# Reading a nanobody interface with a DUF7344 protein

Target, a DUF7344 domain-containing protein from Halobacteriales: MSGRTTGLAAWPSTADDADRLFAALGSASRREALAELGRRDDPAEVADLAASLAESTDRPDDADEVAVRLWHIDLPKLADLGLVTVDYGTRVAELTPDGRHAAAVTARHENGQ

Starting nanobody: QVQLVESGGGVVQTGDSLMLSCTVSGHTSNIYAMGWFRQTPRKQREFVAAIIVSDGYTIYGNSVKGRFTVSRDNAKNMVYLRMNSLKPEDTAVYFCAVSRGPLDDDSFERSKTYWGQGTQVTVSS

The two are predicted to dock like this:
Amino acid sequence: MSGRTTGLAAWPSTADDADRLFAALGSASRREALAELGRRDDPAEVADLAASLAESTDRPDDADEVAVRLWHIDLPKLADLGLVTVDYGTRVAELTPDGRHAAAVTARHENGQ
Amino acid sequence: QVQLVESGGGVVQTGDSLMLSCTVSGHTSNIYAMGWFRQTPRKQREFVAAIIVSDGYTIYGNSVKGRFTVSRDNAKNMVYLRMNSLKPEDTAVYFCAVSRGPLDDDSFERSKTYWGQGTQVTVSS
């Protein structure tokens, strides 16, 4: 009864889900990474993700710094939160189902203003 | 520990506005986010709105976007939810919530989302 509905519950639906959402949204770089992954249908190479994120800044050489931050800080934290998976062999990241929900929250910010 | 005290709930009519407030006290260092969730008897808890402490970034659930505004008082540990154009569908218990960051803390931080007691908002047609 109760265990069956847990797998179908809307996200966020538990205290743990709420904590993971807030933790993901607590950093601008983490929010931007999550939103960028949400705009993609396919898993993303870290380098491609970093290049896309760096385009939204005024500093042309930020892509290398963004890639380092993604690989060592932002993606590991999102993975710990259960919102992405990272393949360390290919350096590819992909949203989990919960990550897809969290990304949808951040992705609509620009449209609503 | 963190303590949350909500106020401002009540019974209003469709189209009305209402403002909820939440006072956050106790161990308030490392709070990353403050926000609001709501719950009806037949549904799981639903995200309503949040504000990120470090940069003021606001996020809204799809069902309330454009109608609700979350804000905080920088000088006080207070978070607000202004609800405009209320609909019967907004009837719920509204919970204030804060999350303290996992600076050096381990996985036990997942139990560190602190919740208020909830305040009832009822929107009649």

The site is mostly helical. The nanobody covers target Phe22 and Leu25 and reaches polar residues around them, including Asp19 and Arg31. Numbering is sequential along each chain. All structures are modeled, so every effect on binding is a prediction rather than a measurement.

Each variant is compared with the reference, the best design so far. Changes are always in the nanobody, and none is kept unless its variant becomes the reference.

## Target Phe22 and its polar rim

Nanobody Asp55 forms a salt bridge with target Arg31, Thr58 grazes target His109, and Thr113 hydrogen-bonds to target Asp19. What follows from Asp55 to Ser, Thr58 to Val and Thr113 to Ser?

Prediction: The variant is predicted to bind far more weakly, with no reliable pose. Serine cannot form the salt bridge, which may contribute.

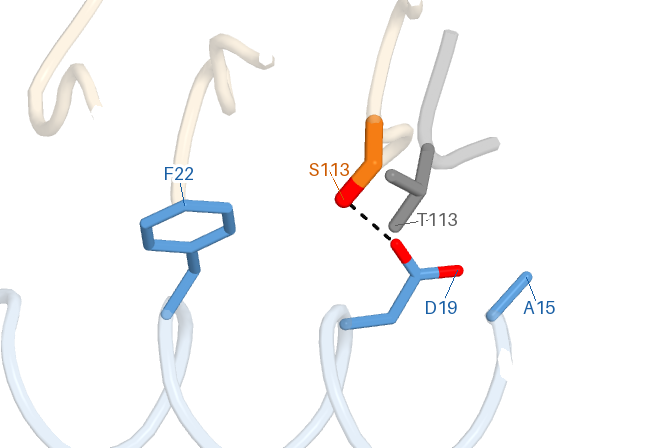
Thr113 to Ser near target Ala15, Asp19 and Phe22, with the old side chain gray, the new one orange and target residues blue. In every panel, a dashed line is a polar contact in that particular model; the discussion ignores those that don't recur across predictions.

Gly35 in CDR1 brushes target Phe22, and Tyr57 in CDR2 rests on target Arg31. What about Gly35 to Asn and Tyr57 to Lys, plus Thr113 to Arg opposite target Asp19?

Prediction: Affinity is expected to fall sharply, and no pose is dependable. Lysine might repel Arg31, and the other replacements add bulk.

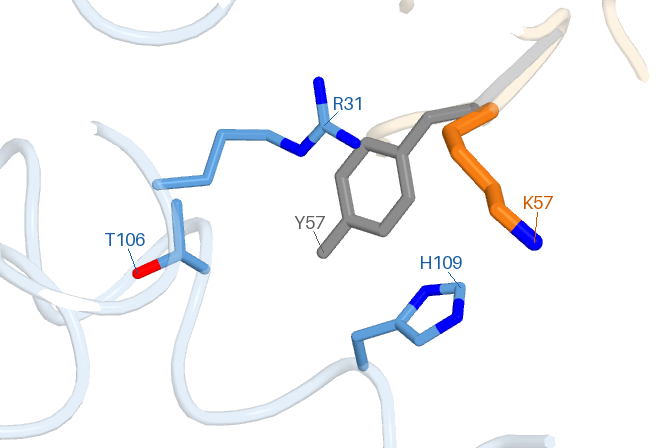
Tyr57 to Lys, overlaid on the reference pose, with target Arg31, Thr106 and His109.

Arg110 in CDR3 has no stable partner here. How does Arg110 to Lys fare alongside Gly35 to Thr at the edge of target Phe22?

Prediction: The pair is predicted to impair binding severely, leaving the pose unresolved. Since position 110 keeps its charge, crowding at 35 is the likelier cause.

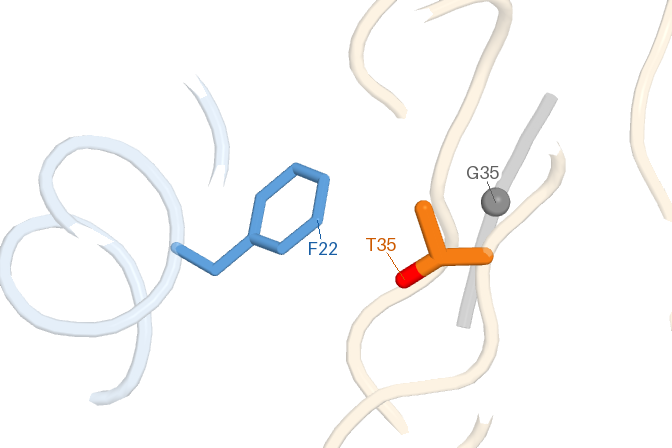
Gly35 to Thr beside target Phe22.

Ile52 in CDR2 lies against target Leu25 and Gly26. What happens with Ile52 to Phe and, at the hydrogen bond to target Asp19, Thr113 to Arg?

Prediction: The variant is predicted to bind much worse and finds no convincing placement. Arginine complements aspartate in charge, but either new side chain may be too large.

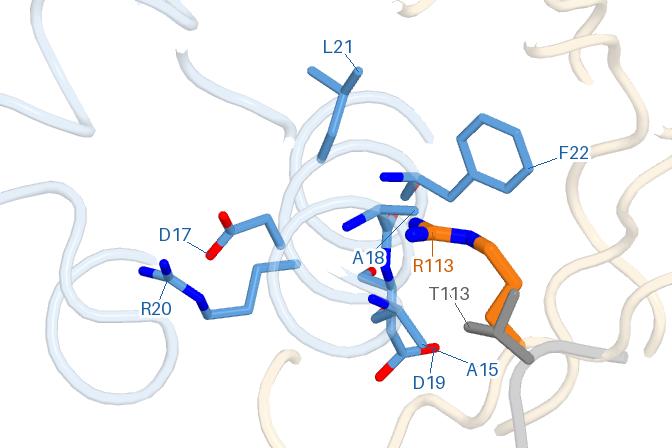
Thr113 to Arg, overlaid on the reference pose, near target Ala15, Asp19 and Phe22.

Gly35 and Ala50 both border target Phe22, while Asp55 pairs with target Arg31. What do Gly35 to Lys, Ala50 to Pro and Asp55 to Ser do?

Prediction: They are expected to reduce affinity greatly, with no trustworthy pose. A buried charge, a proline in a strand and a missing salt bridge are all plausible causes.

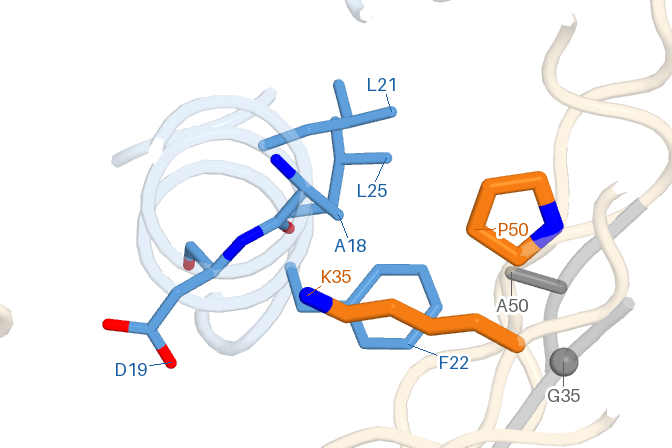
Ala50 to Pro and Gly35 to Lys, overlaid on the reference pose, near target Leu21, Phe22 and Leu25.

## Around target Leu25 and Arg31

In CDR2, Ser54 skims target Gly26, Tyr57 meets target Arg31, and Ile59 contacts target Leu25 and Val105. How do Ser54 to Asp, Tyr57 to Glu and Ile59 to Tyr compare?

Prediction: This variant is predicted to bind more tightly and becomes the reference. Tyr59 keeps both contacts, adds target Thr106 and Arg31, and hydrogen-bonds to that arginine. Asp54 has no steady partner, Glu57 only grazes Arg31, and Ile52 loses target Gly26. A ring with a polar tip seems suited to this mixed surface, though the changes are not separated.

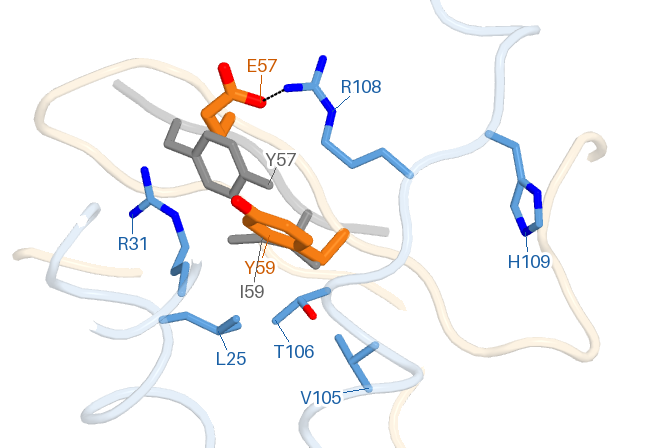
Ile59 to Tyr and Tyr57 to Glu with target Leu25, Arg31, Val105 and Thr106.

Tyr59 now spans that patch, while Gly35 and Ser111 lightly touch target Phe22 and Ala23, respectively. What comes of Gly35 to Pro, Tyr59 to Asn and Ser111 to Asn?

Prediction: Binding is predicted to be far weaker, without a credible pose. Asparagine lacks tyrosine's reach, and proline may distort the strand at 35.

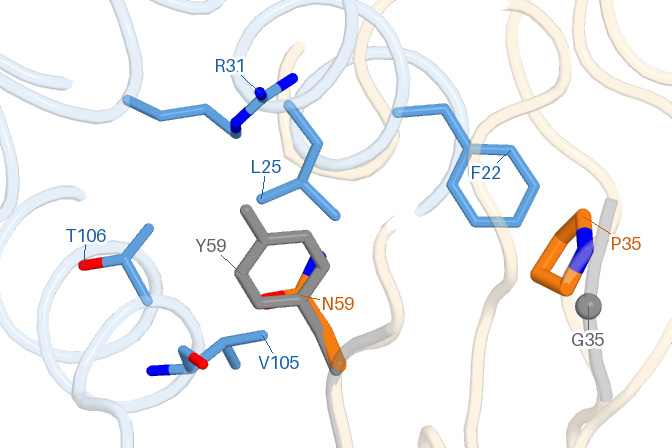
Tyr59 to Asn and Gly35 to Pro, overlaid on the reference pose, near target Phe22, Leu25 and Arg31.

Ile52 contacts target Leu25, and Thr113 now touches target Phe22 while bonding to target Asp19. What is the effect of Ile52 to Trp and Thr113 to Ser?

Prediction: They are predicted to impair binding heavily, and the pose is uncertain. As with phenylalanine, a ring may not fit at 52, but both variants also alter 113.

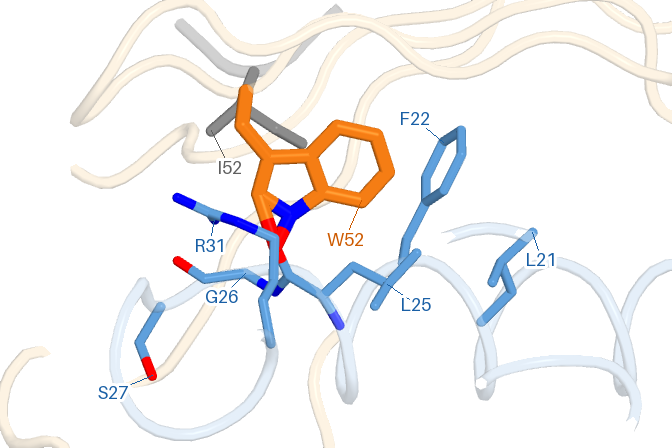
Ile52 to Trp near target Leu25, Gly26 and Arg31.

## The faces of CDR1, CDR2 and CDR3

Tyr32 covers target Phe22, Ala23 and Gly26, Ala50 meets target Phe22, and Arg110 brushes target Asp16, Asp19 and Arg20. What about Tyr32 to Leu, Ala50 to Leu and Arg110 to Tyr?

Prediction: The variant is predicted to bind worse. Leu50 keeps Phe22, and Tyr110 lies on target Asp80 and Leu81, bonding to the Asp80 backbone. Leu32, however, only skims Gly26, and nanobody Phe37 loses target Pro12. Losing the ring at 32 may outweigh the new contacts.

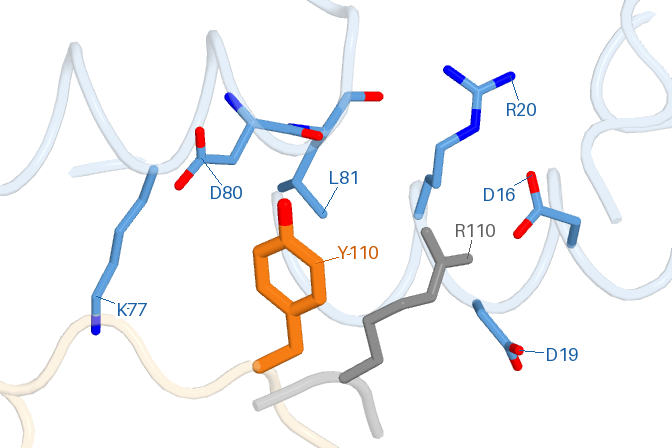
Arg110 to Tyr among target Asp16, Arg20, Asp80 and Leu81.

Tyr32 lies across target Phe22, Ala23 and Gly26, and Ser111 just reaches Ala23. How do Tyr32 to Phe and Ser111 to Pro fare?

Prediction: They are expected to enhance affinity greatly, and this variant becomes the reference. Phe32 keeps Phe22 and Gly26, while Pro111 settles against Ala23. In CDR3, Asp105 gains a salt bridge with target Arg69 and contact with target Ile73, and Ser107 makes a backbone hydrogen bond with target Lys77. Proline may brace the loop and phenylalanine may suit the nonpolar patch, but neither is tested alone.

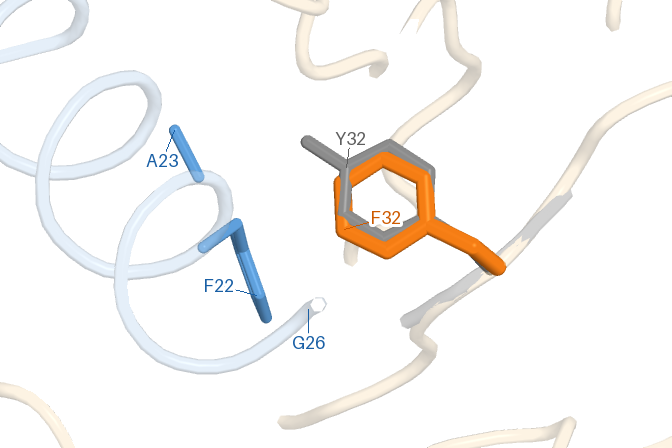
Tyr32 to Phe with target Phe22, Ala23 and Gly26.

Arg110 now pairs with target Asp16, bonds to the target Asp80 backbone and lies against target Leu81 and the like-charged Arg20. Tyr59 still links target Leu25, Arg31, Val105 and Thr106. What do Tyr59 to Ile and Arg110 to Lys bring?

Prediction: The variant is predicted to bind much more weakly. Ile59 retains only Leu25, and Lys110 merely grazes Asp80. Charge alone apparently cannot replace arginine's broad hydrogen-bonding tip, although the loss at 59 could matter as much.

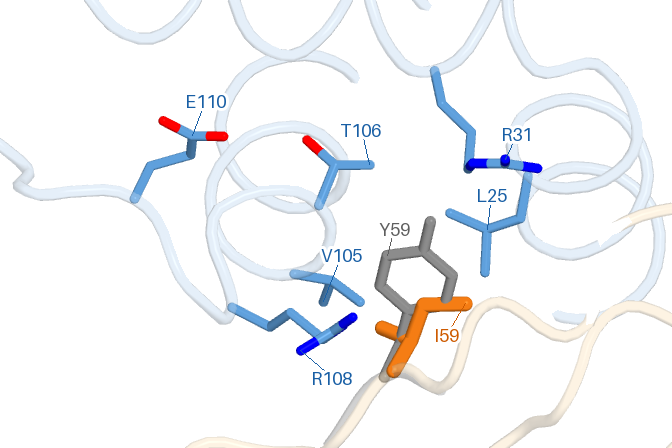
Tyr59 to Ile near target Leu25, Arg31, Val105 and Thr106.

Ala33 touches target Phe22, Tyr59 bonds to target Arg31, and Arg110 pairs with target Asp16. What follows from Ala33 to Gly, Tyr59 to Arg and Arg110 to Ser?

Prediction: A steep drop in affinity is expected, with no settled pose. Arg59 might repel Arg31, while the other changes remove contacting atoms.

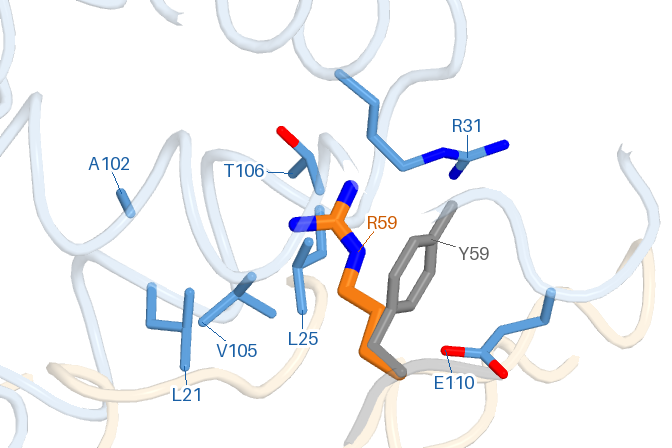
Tyr59 to Arg, overlaid on the reference pose, near target Leu25, Arg31 and Val105.

Phe32 rests on target Phe22 and Gly26, and Asp104 makes a backbone hydrogen bond with target Lys77. What about Phe32 to Leu and Asp104 to Asn?

Prediction: These changes are predicted to impair binding. Leu32 has no lasting contact and Asn104 only brushes Lys77, though Asp105 gains a salt bridge with target Arg30. Both leucine variants suggest that 32 needs a flat ring to reach the helix.

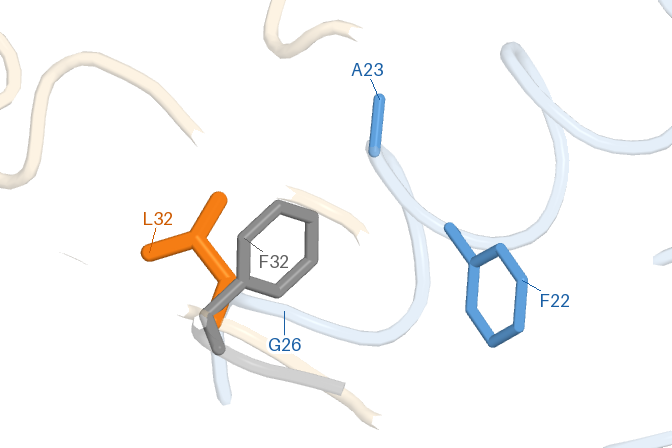
Phe32 to Leu beside target Phe22, Ala23 and Gly26.

## CDR3 and its neighbors

Ser99 in CDR3 contacts target Phe22, and Tyr59 stretches from target Leu25 to Arg31. How do Tyr59 to Asn and Ser99 to Thr compare?

Prediction: The variant is predicted to bind far worse. Thr99 keeps Phe22, but Asn59 holds only target Leu25 and Val105, giving up Arg31 and Thr106. Nanobody Asp105 and Ser107 also lose their links to target Ile73 and Lys77. Asparagine is probably too short to span the patch.

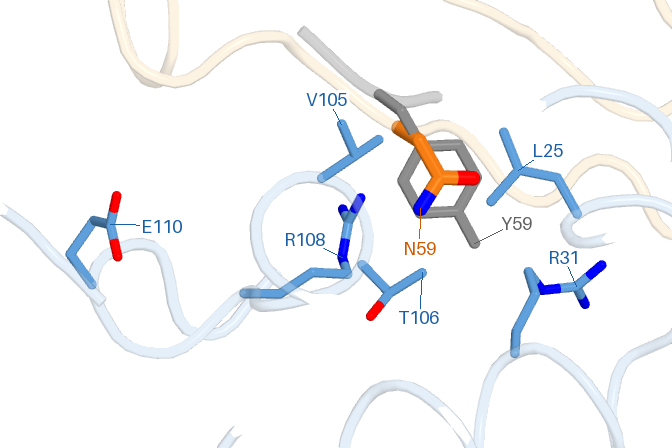
Tyr59 to Asn with target Leu25, Arg31, Val105 and Thr106.

Ser99 and Thr113 both touch target Phe22, and Thr113 also bonds to target Asp19. What happens with Ser99 to Asn and Thr113 to Ser?

Prediction: Affinity is expected to be much lower. Asn99 still meets Phe22, whereas Ser113 keeps the Asp19 bonds but loses Phe22. Threonine's methyl group may matter, though such modest contact shifts do not fully explain so large a drop.

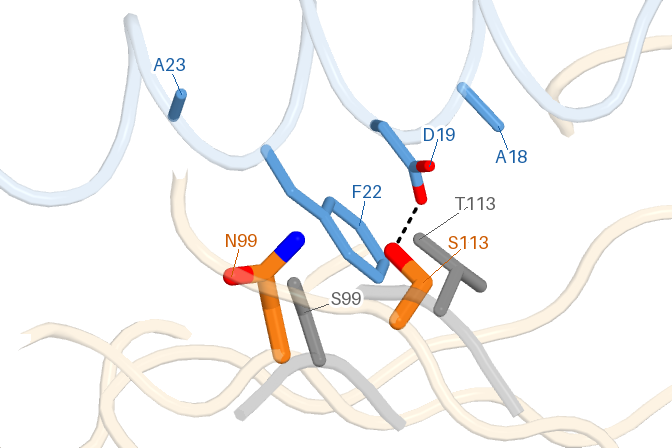
Thr113 to Ser and Ser99 to Asn near target Asp19 and Phe22.

Ala97 skims target Phe22, Arg110 pairs with target Asp16, and Thr113 bonds to target Asp19. What do Ala97 to Ser, Arg110 to Asn and Thr113 to Gly do?

Prediction: They are predicted to weaken binding drastically, and no clear pose emerges. Removing two side chains that engage target aspartates probably loosens CDR3.

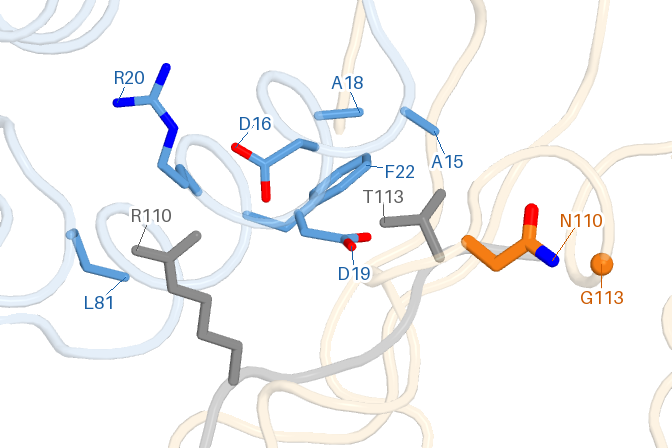
Arg110 to Asn and Thr113 to Gly, overlaid on the reference pose, near target Asp16, Asp19 and Phe22.

Leu103 contacts target Gly26, and Phe108 lies on target Pro76, Lys77 and Asp80. What is the effect of Leu103 to Ile and Phe108 to Tyr?

Prediction: Binding is predicted to stay about the same, so the reference stands. Ile103 only grazes target Gly26 and Arg30, and Tyr108 has no stable partner, suggesting that the original contacts contribute little.

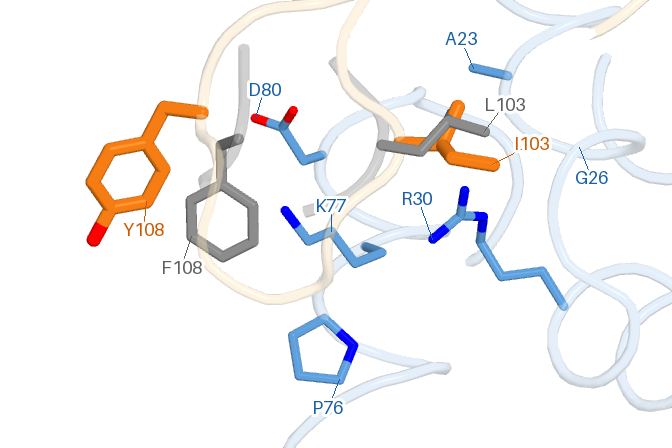
Leu103 to Ile and Phe108 to Tyr near target Gly26, Pro76, Lys77 and Asp80.

## What the target wants

The best design carries Tyr32 to Phe, Ser54 to Asp, Tyr57 to Glu, Ile59 to Tyr and Ser111 to Pro. It is predicted to bind far more tightly than the start, with moderate confidence in the modeled interface.

Final nanobody: QVQLVESGGGVVQTGDSLMLSCTVSGHTSNIFAMGWFRQTPRKQREFVAAIIVDDGETYYGNSVKGRFTVSRDNAKNMVYLRMNSLKPEDTAVYFCAVSRGPLDDDSFERPKTYWGQGTQVTVSS

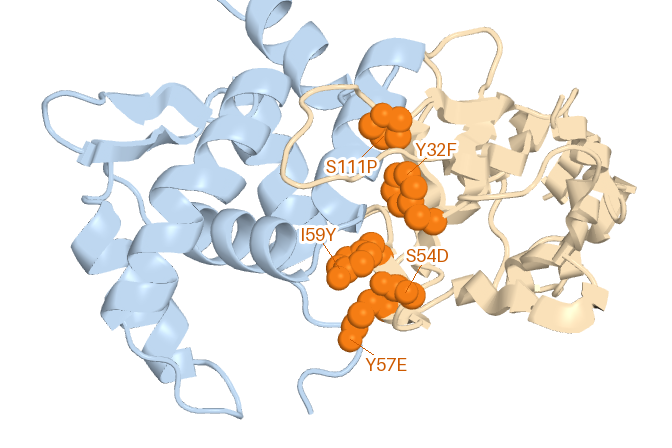
The final complex, with the target pale blue, the nanobody pale orange and changed side chains as orange spheres.

The predictions favor enclosing target Phe22 with an aromatic ring at nanobody position 32, framework Phe37, and small residues at 33, 35 and 99. They favor tyrosine at 59 to join target Leu25 and Val105 to Arg31, with Ile52 and an acidic Asp55 nearby. In CDR3, they favor Arg110 facing target Asp16, Pro111 on target Ala23, Thr113 linking target Asp19 and Phe22, and Asp105 pairing with target Arg69.

They disfavor replacing Gly35, putting rings at 52, adding positive charge near target Arg31, and shrinking 59, 110 or 113. Because every variant combines changes, these preferences remain inferences.